The binder, a nanobody, covers a mostly helical face of an HPt domain-containing protein from a Planctomycetota bacterium. This surface mixes aliphatic and aromatic side chains with polar and charged ones. All structures and changes in binding described here are computed, and none has been checked by measurement.

Target: MRAPAYRTLQGHIMRELIHPQTLQQLIDAVGIESTHEIADALKQTLIDFRDALPNMNAEEMGKRAHALKGSTSYLGTEALQQRAIAADTAHKDGDEALMREQLQALAALVDPSLAALDQALKDNSPP

Starting nanobody: DVQLQASGGGSVQAGGSLRLSCVASQNIDFFLNLGWYRQVPGSQRERVALISPFSTRYAGSVEGRFTISRDNAKNSIYLQMNNLKPEDSAVYYCRALGPRIYWGQGTQVTVSS

The predicted pose of the binder on its target:
């Protein structure tokens, strides 16, 4: 078994940020117009989370990690979801330092993930 | 599937108060937001109030008079409506936004002069 070969180029980073099949499944289920409304709400949620994170205590972080695990699954924001899952697991394991680290990493991925989501919505809106 | 059950509508004189309730069939922490919308005949539904884990937002016409809140243990959101005016008369709907857009059934609010 070989380690995956990573190309750190923009296209490779975009695939890690967005899972296109998950996004397409949402578009198929609710239509492109409703998908944009859900995407806008997720963007606001992530911005609010990032802005609140410096002032959260550990209990708040744990609640937010668990909720973000769910909400980052809707649109294929896979890198965000991976961080939320890791933070939620760390919280359940009592590892506060790892939880904080994972939530800080999640916050740092917000802007690139939102940009990738916008691009994926353009690419996955075929005739 | 997510179900939302709204209640608490009724008739009240201007200046009075009502409290609307909306119970979700699942944990509300996983929605991106929940809120209350209202509709008068012949108009589109308009946003009244939204609540998320971090913030609340209100239509300008109700700010200072209405308060949205949540009780996670009961999977519920509420709309406390104070100092009601005749122009608040409408059918009120709760809405949850998640992997889909979910609507509750309407509850009528009637405010008489």
């Amino acid at each position: 078994m070989r380690a995956p070969a990573y190309r750190t180029l923009q296209g490779h980073i975009m695939r890690e940020l967005i899972h296109p099949q998950t996004l397409q499944q949402l578009i198929d289920a609710v239509g492109i117009e409703s998908t944009h409304e859900i995407a806008d709400a997720l963007k606001q949620t992530l911005i609010d989370f990032r802005d609140a994170l410096p002032n959260m205590n550990a209990e708040e972080m744990g609640k937010r990690a668990h909720a973000l695990k769910g909400s980052t699954s809707y649109l294929g924001t896979e890198a965000l979801q991976q961080r939320a899952i890791a933070a939620d697991t760390a919280h359940k394991d009592g590892d506060e330092a790892l939880m904080r680290e994972q939530l800080q990493a999640l916050a740092a991925l917000v802007d690139p993930s939102l940009a990738a989501l916008d691009q994926a919505l353009k690419d996955n809106s075929p005739p | 599937d997510v179900q939302l059950q709204a209640s608490g509508g009724g008739s009240v004189q201007a200046g009075g108060s009502l409290r609307l309730s909306c119970v979700a069939s699942q944990n509300i922490d996983f929605f991106l937001n929940l809120g209350w919308y209202r509709q008068v005949p012949g108009s589109q539904r308009e946003r009244v109030a939204l609540i998320s884990p971090f913030s609340t937002r209100y239509a300008g016409s109700v700010e200072g008079r209405f308060t949205i809140s949540r009780d996670n243990a009961k999977n519920s959101i509420y709309l406390q409506m104070n100092n009601l005016k005749p122009e608040d008369s409408a059918v009120y709907y709760c809405r949850a936004l998640g992997p889909r857009i979910y609507w509750g059934q309407g509850t009528q609010v009637t405010v008489s002069s």

Residues are numbered sequentially along each chain, without an antibody numbering scheme. Each step mutates the parent, meaning the best nanobody so far.

## Step 1: position 32

L32V, in CDR1, is predicted to bind worse. Leu32 rests against target Ala41, Leu42 and Tyr74. The shorter valine keeps these partners, adds Ser71 and makes a backbone hydrogen bond to Tyr74. Contacts also appear elsewhere, so they do not explain the decline. Leucine stays.

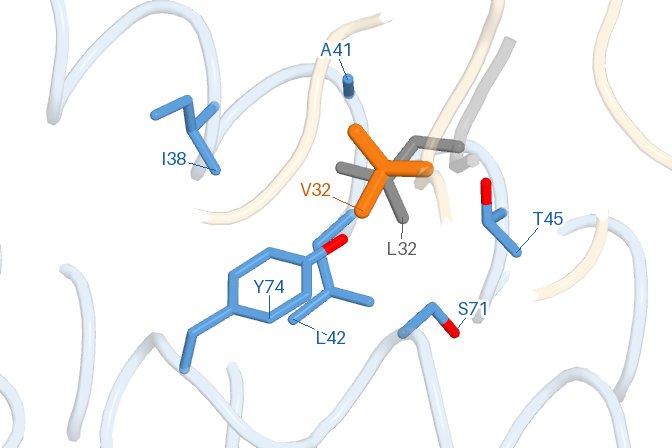
L32V near target Ala41, Leu42, Ser71 and Tyr74, with the old side chain gray, the new one orange and target residues blue. In every panel, a dashed line is a polar contact in that particular model; only those that persist from model to model count as bonds in the text.

## Step 2: position 33

N33M is predicted to be very damaging. Asn33 only grazes target Ala41, and with methionine the nanobody cannot be placed reliably. A longer, nonpolar side chain may not fit here, so asparagine remains.

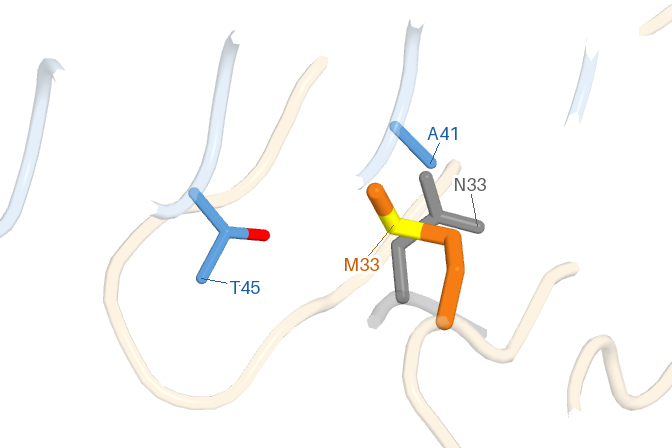
N33M beside target Ala41 and Thr45.

## Step 3: position 98

With G98Q, in CDR3, predicted affinity decreases sharply. Gly98 brushes target Ile38 and Tyr74, whereas glutamine finds no lasting partner. The binder's Leu32 also shifts from target Ala41 and Leu42 toward Ile38. The loop may need glycine's small size or backbone freedom, and the mutation is dropped.

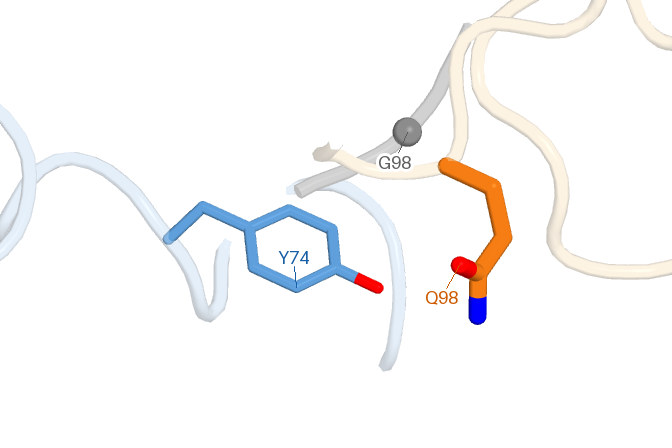
G98Q near target Tyr74.

## Step 4: positions 52 and 55

S52N and S55T, both in CDR2, are together predicted to stabilize the complex. Ser52 has no persistent contact, and Ser55 hardly reaches target Asp48. Now Asn52 and Thr55 both hydrogen-bond to Asp48, Thr55 also leans against it, and the binder's Arg57 gains a salt bridge to it. Surrounding a carboxylate with donors and a positive charge plausibly explains the gain. Both mutations carry forward.

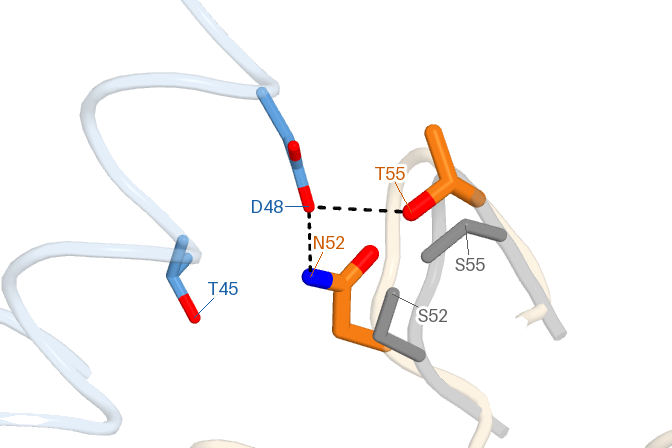
S52N and S55T with target Thr45 and Asp48.

## Step 5: position 52

N52S, which restores serine while leaving Thr55, is expected to give a weaker binder. The hydrogen bond from position 52 to target Asp48 disappears, as does Thr55's close fit against that residue. This isolates a contribution from Asn52, whose amide probably reaches farther than serine's hydroxyl can. Asparagine is retained.

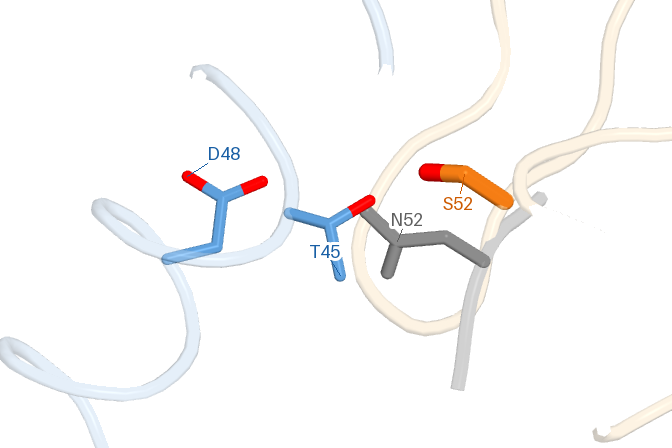
N52S with target Thr45 and Asp48.

## Step 6: position 95

R95K, in CDR3, is predicted to be advantageous. Lysine preserves arginine's salt bridge with target Glu37. Meanwhile, hydrogen bonds are lost from the binder's Phe30 backbone to target Tyr74 and from its Thr55 to target Asp48, leaving the gain unexplained by contacts. Lys95 joins the parent.

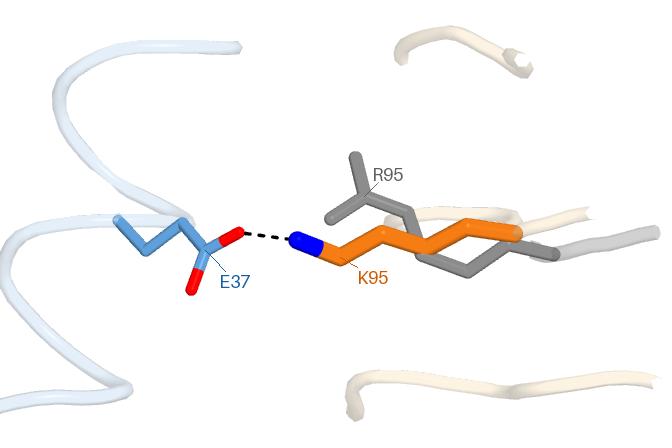
R95K facing target Glu37.

## Step 7: position 55

T55I is predicted to destabilize the complex severely. Although Thr55 touches target Asp48 only lightly in this parent, isoleucine leaves no dependable binding arrangement. Replacing a hydroxyl with a larger hydrocarbon group probably suits the nearby carboxylate poorly. Threonine stays.

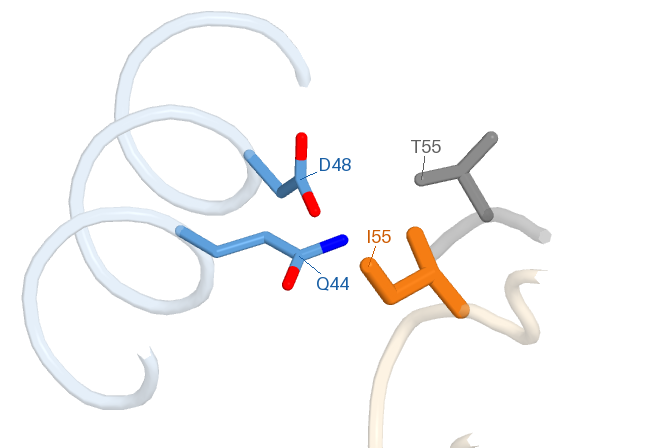
T55I near target Gln44 and Asp48.

## Step 8: positions 54 and 99

F54I and P99Y are predicted to be tolerated as a pair, with little net change. Phe54 lies against target Asp48, Phe49, Ala52, Met56 and Arg64, and the smaller isoleucine gives up Ala52 and Met56. In CDR3, Tyr99 meets target Tyr74 as proline does, while the binder's Phe30 regains its backbone hydrogen bond there. The two mutations could be individually neutral or offset each other. Neither is adopted.

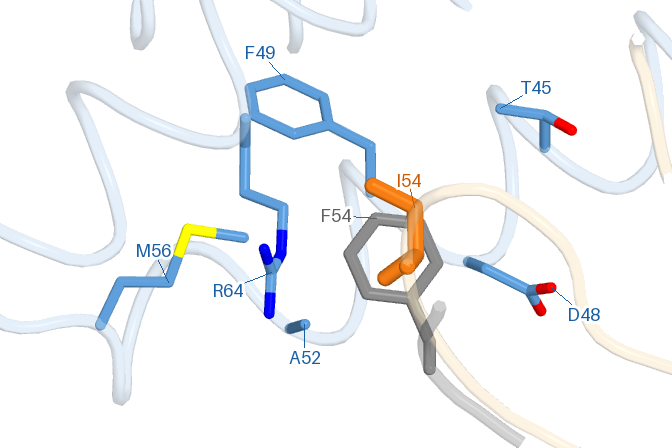
F54I among target Asp48, Phe49, Ala52, Met56 and Arg64.

## Step 9: position 97

L97K is predicted to bind far worse. Leu97 sits against target Glu37, Ile38 and Ala41, while the lysine variant has no trustworthy placement. Despite the acid nearby, this spot is largely nonpolar, and burying a charge there is likely costly. Leucine remains.

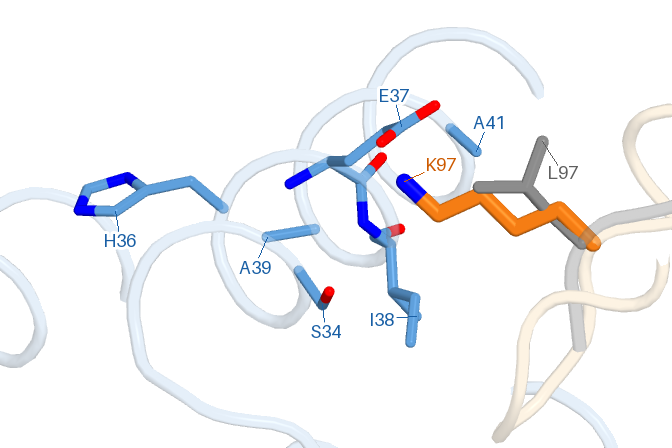
L97K, overlaid on the parent's pose, near target Glu37, Ile38 and Ala41.

## Step 10: position 52

N52L causes a large decrease in predicted affinity. Asn52 hydrogen-bonds to target Asp48, and with leucine the modelled binding mode becomes uncertain. Leucine is similar in size but has no side-chain donor, which suggests that polarity matters here. The parent is unchanged.

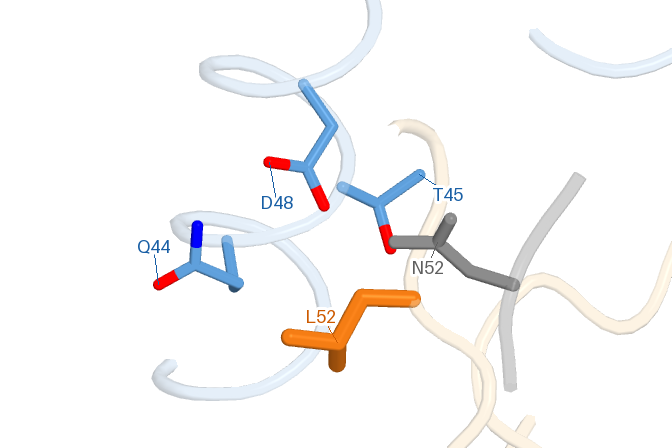
N52L, overlaid on the parent's pose, near target Gln44, Thr45 and Asp48.

## Step 11: positions 29 and 100

D29E with R100Y is expected to make a weaker binder. In CDR1, Asp29 forms a salt bridge with target Arg64, but the longer glutamate holds no consistent contact. In CDR3, Tyr100 rests on target Val30 just as arginine does. The lost bridge is a possible cause, though neither mutation is tested alone. Both are discarded.

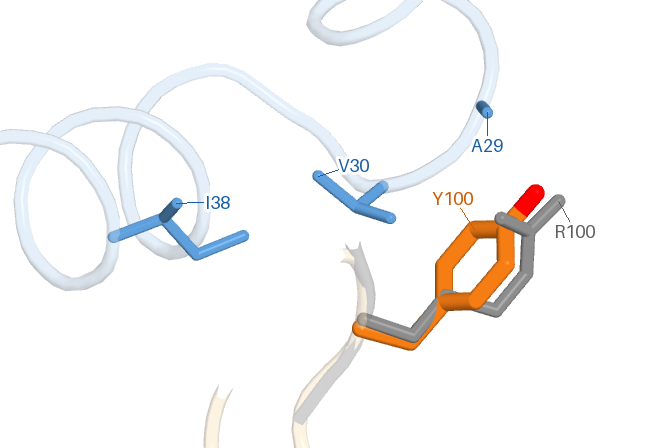
R100Y near target Ala29, Val30 and Ile38.

## Step 12: position 57

R57Y is predicted to be damaging. Arg57 lies along target Gln44 and forms a salt bridge with Asp48. Tyrosine keeps the Gln44 contact and hydrogen-bonds to both, while the binder's Leu97 loses touch with target Ile38. Neutral hydrogen bonds appear to be a poor substitute for the charge pair, and arginine stays.

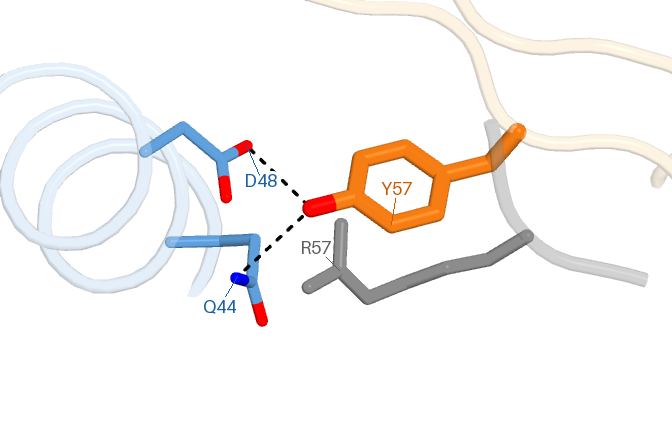
R57Y with target Gln44 and Asp48.

## Step 13: position 32

L32V, now on a parent carrying Asn52, Thr55 and Lys95, is predicted to bind better. Here Leu32 contacts target Ile38, Ala41, Leu42, Ser71 and Tyr74, with a backbone hydrogen bond to Thr45. Valine gives up Ile38, nestles against Thr45 and meets Tyr74 through a new backbone hydrogen bond instead. The binder's Phe30 also settles against target Tyr74 and recovers its own backbone bond, although its Leu97 loses target Ile38 and Ala41.

The smaller side chain may let CDR1 sit closer. Since the same mutation is unfavorable in step 1, any such benefit seems to depend on the rest of the nanobody. Val32 carries forward.

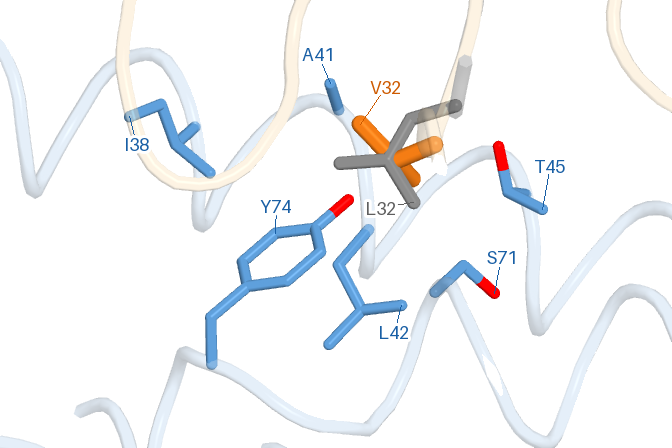
L32V among target Ile38, Ala41, Leu42, Thr45, Ser71 and Tyr74.

## Step 14: position 52

N52L, made alongside Val32, is predicted to be strongly destabilizing. Asn52 now hydrogen-bonds to target Thr45 as well as Asp48, and leucine again yields no reliable complex. The preference for an amide seems to hold in both backgrounds, and asparagine is kept.

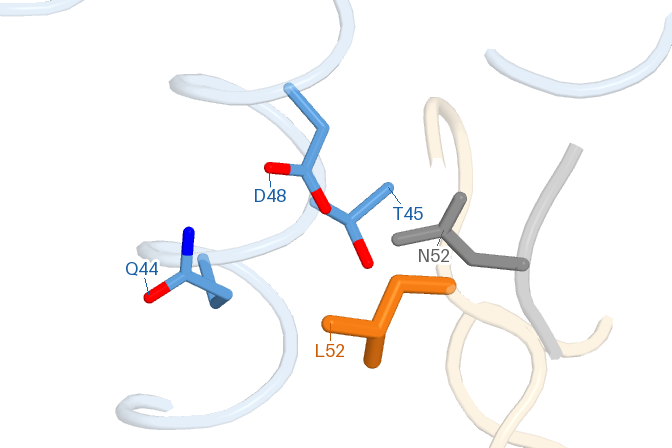
N52L, superimposed on the parent's pose, beside target Gln44, Thr45 and Asp48.

## Step 15: positions 55 and 57

With T55L and R57S, predicted affinity decreases steeply. In the parent, Thr55 presses against target Asp48 and Arg57 pairs with its charge, but the variant cannot be positioned with confidence. Losing both hydroxyl and charge echoes steps 7 and 12, although their shares cannot be separated. Neither mutation is kept.

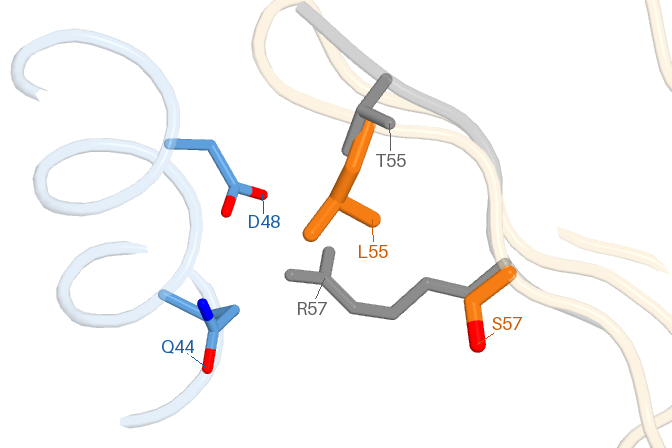
T55L and R57S, overlaid on the parent's pose, near target Gln44 and Asp48.

## Step 16: position 98

G98L is expected to give a much weaker binder. Gly98 only skims target Ile38 and Tyr74, yet leucine leaves the complex poorly defined. As glutamine also fares badly, the likely problem is bulk or backbone restriction rather than polarity. Glycine remains.

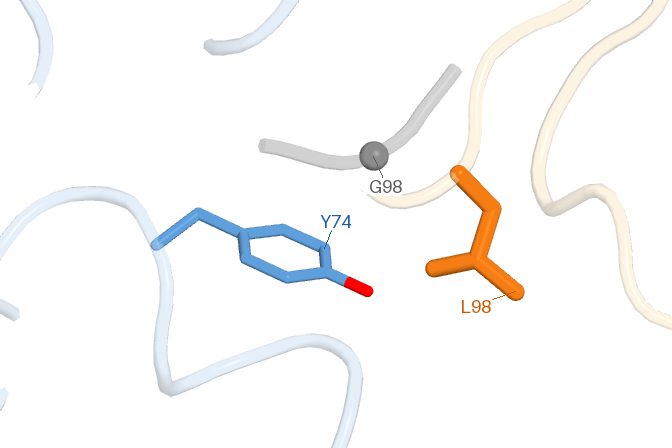
G98L near target Tyr74.

## What the target favors

The best design comes from step 13 and carries L32V, S52N, S55T and R95K. It has a confidently modelled interface and is predicted to bind far better than the starting nanobody.

Final nanobody: DVQLQASGGGSVQAGGSLRLSCVASQNIDFFVNLGWYRQVPGSQRERVALINPFTTRYAGSVEGRFTISRDNAKNSIYLQMNNLKPEDSAVYYCKALGPRIYWGQGTQVTVSS

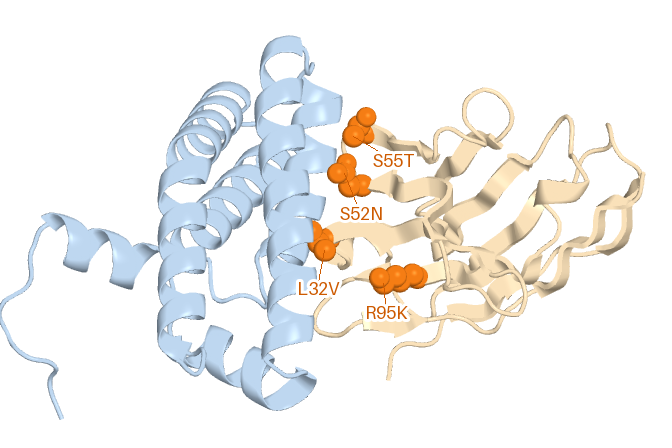
The final complex, with the target pale blue, the binder pale orange and side chains that differ from the start as orange spheres.

The predictions favor polar partners around target Asp48: an amide at binder position 52, a small hydroxyl-bearing residue at 55 and arginine at 57. Beside them, Phe54 covers target Phe49, Met56 and Leu68, though an aromatic ring may not be essential. Target Glu37 pairs with a positive residue at binder position 95, with lysine preferred to arginine.

In CDR1, the predictions favor a compact hydrophobic residue at 32 against target Ala41, Leu42 and Thr45, with backbone hydrogen bonds from positions 30 and 32 to target Tyr74. Valine is preferred only once the other retained mutations are present.

They argue against large hydrophobic side chains at binder positions 52 and 55, losing the charge at 57, lysine in place of Leu97, methionine at 33 and anything bulky in place of Gly98. As Asn33 and Gly98 show, a residue that scarcely touches the target can still be hard to replace.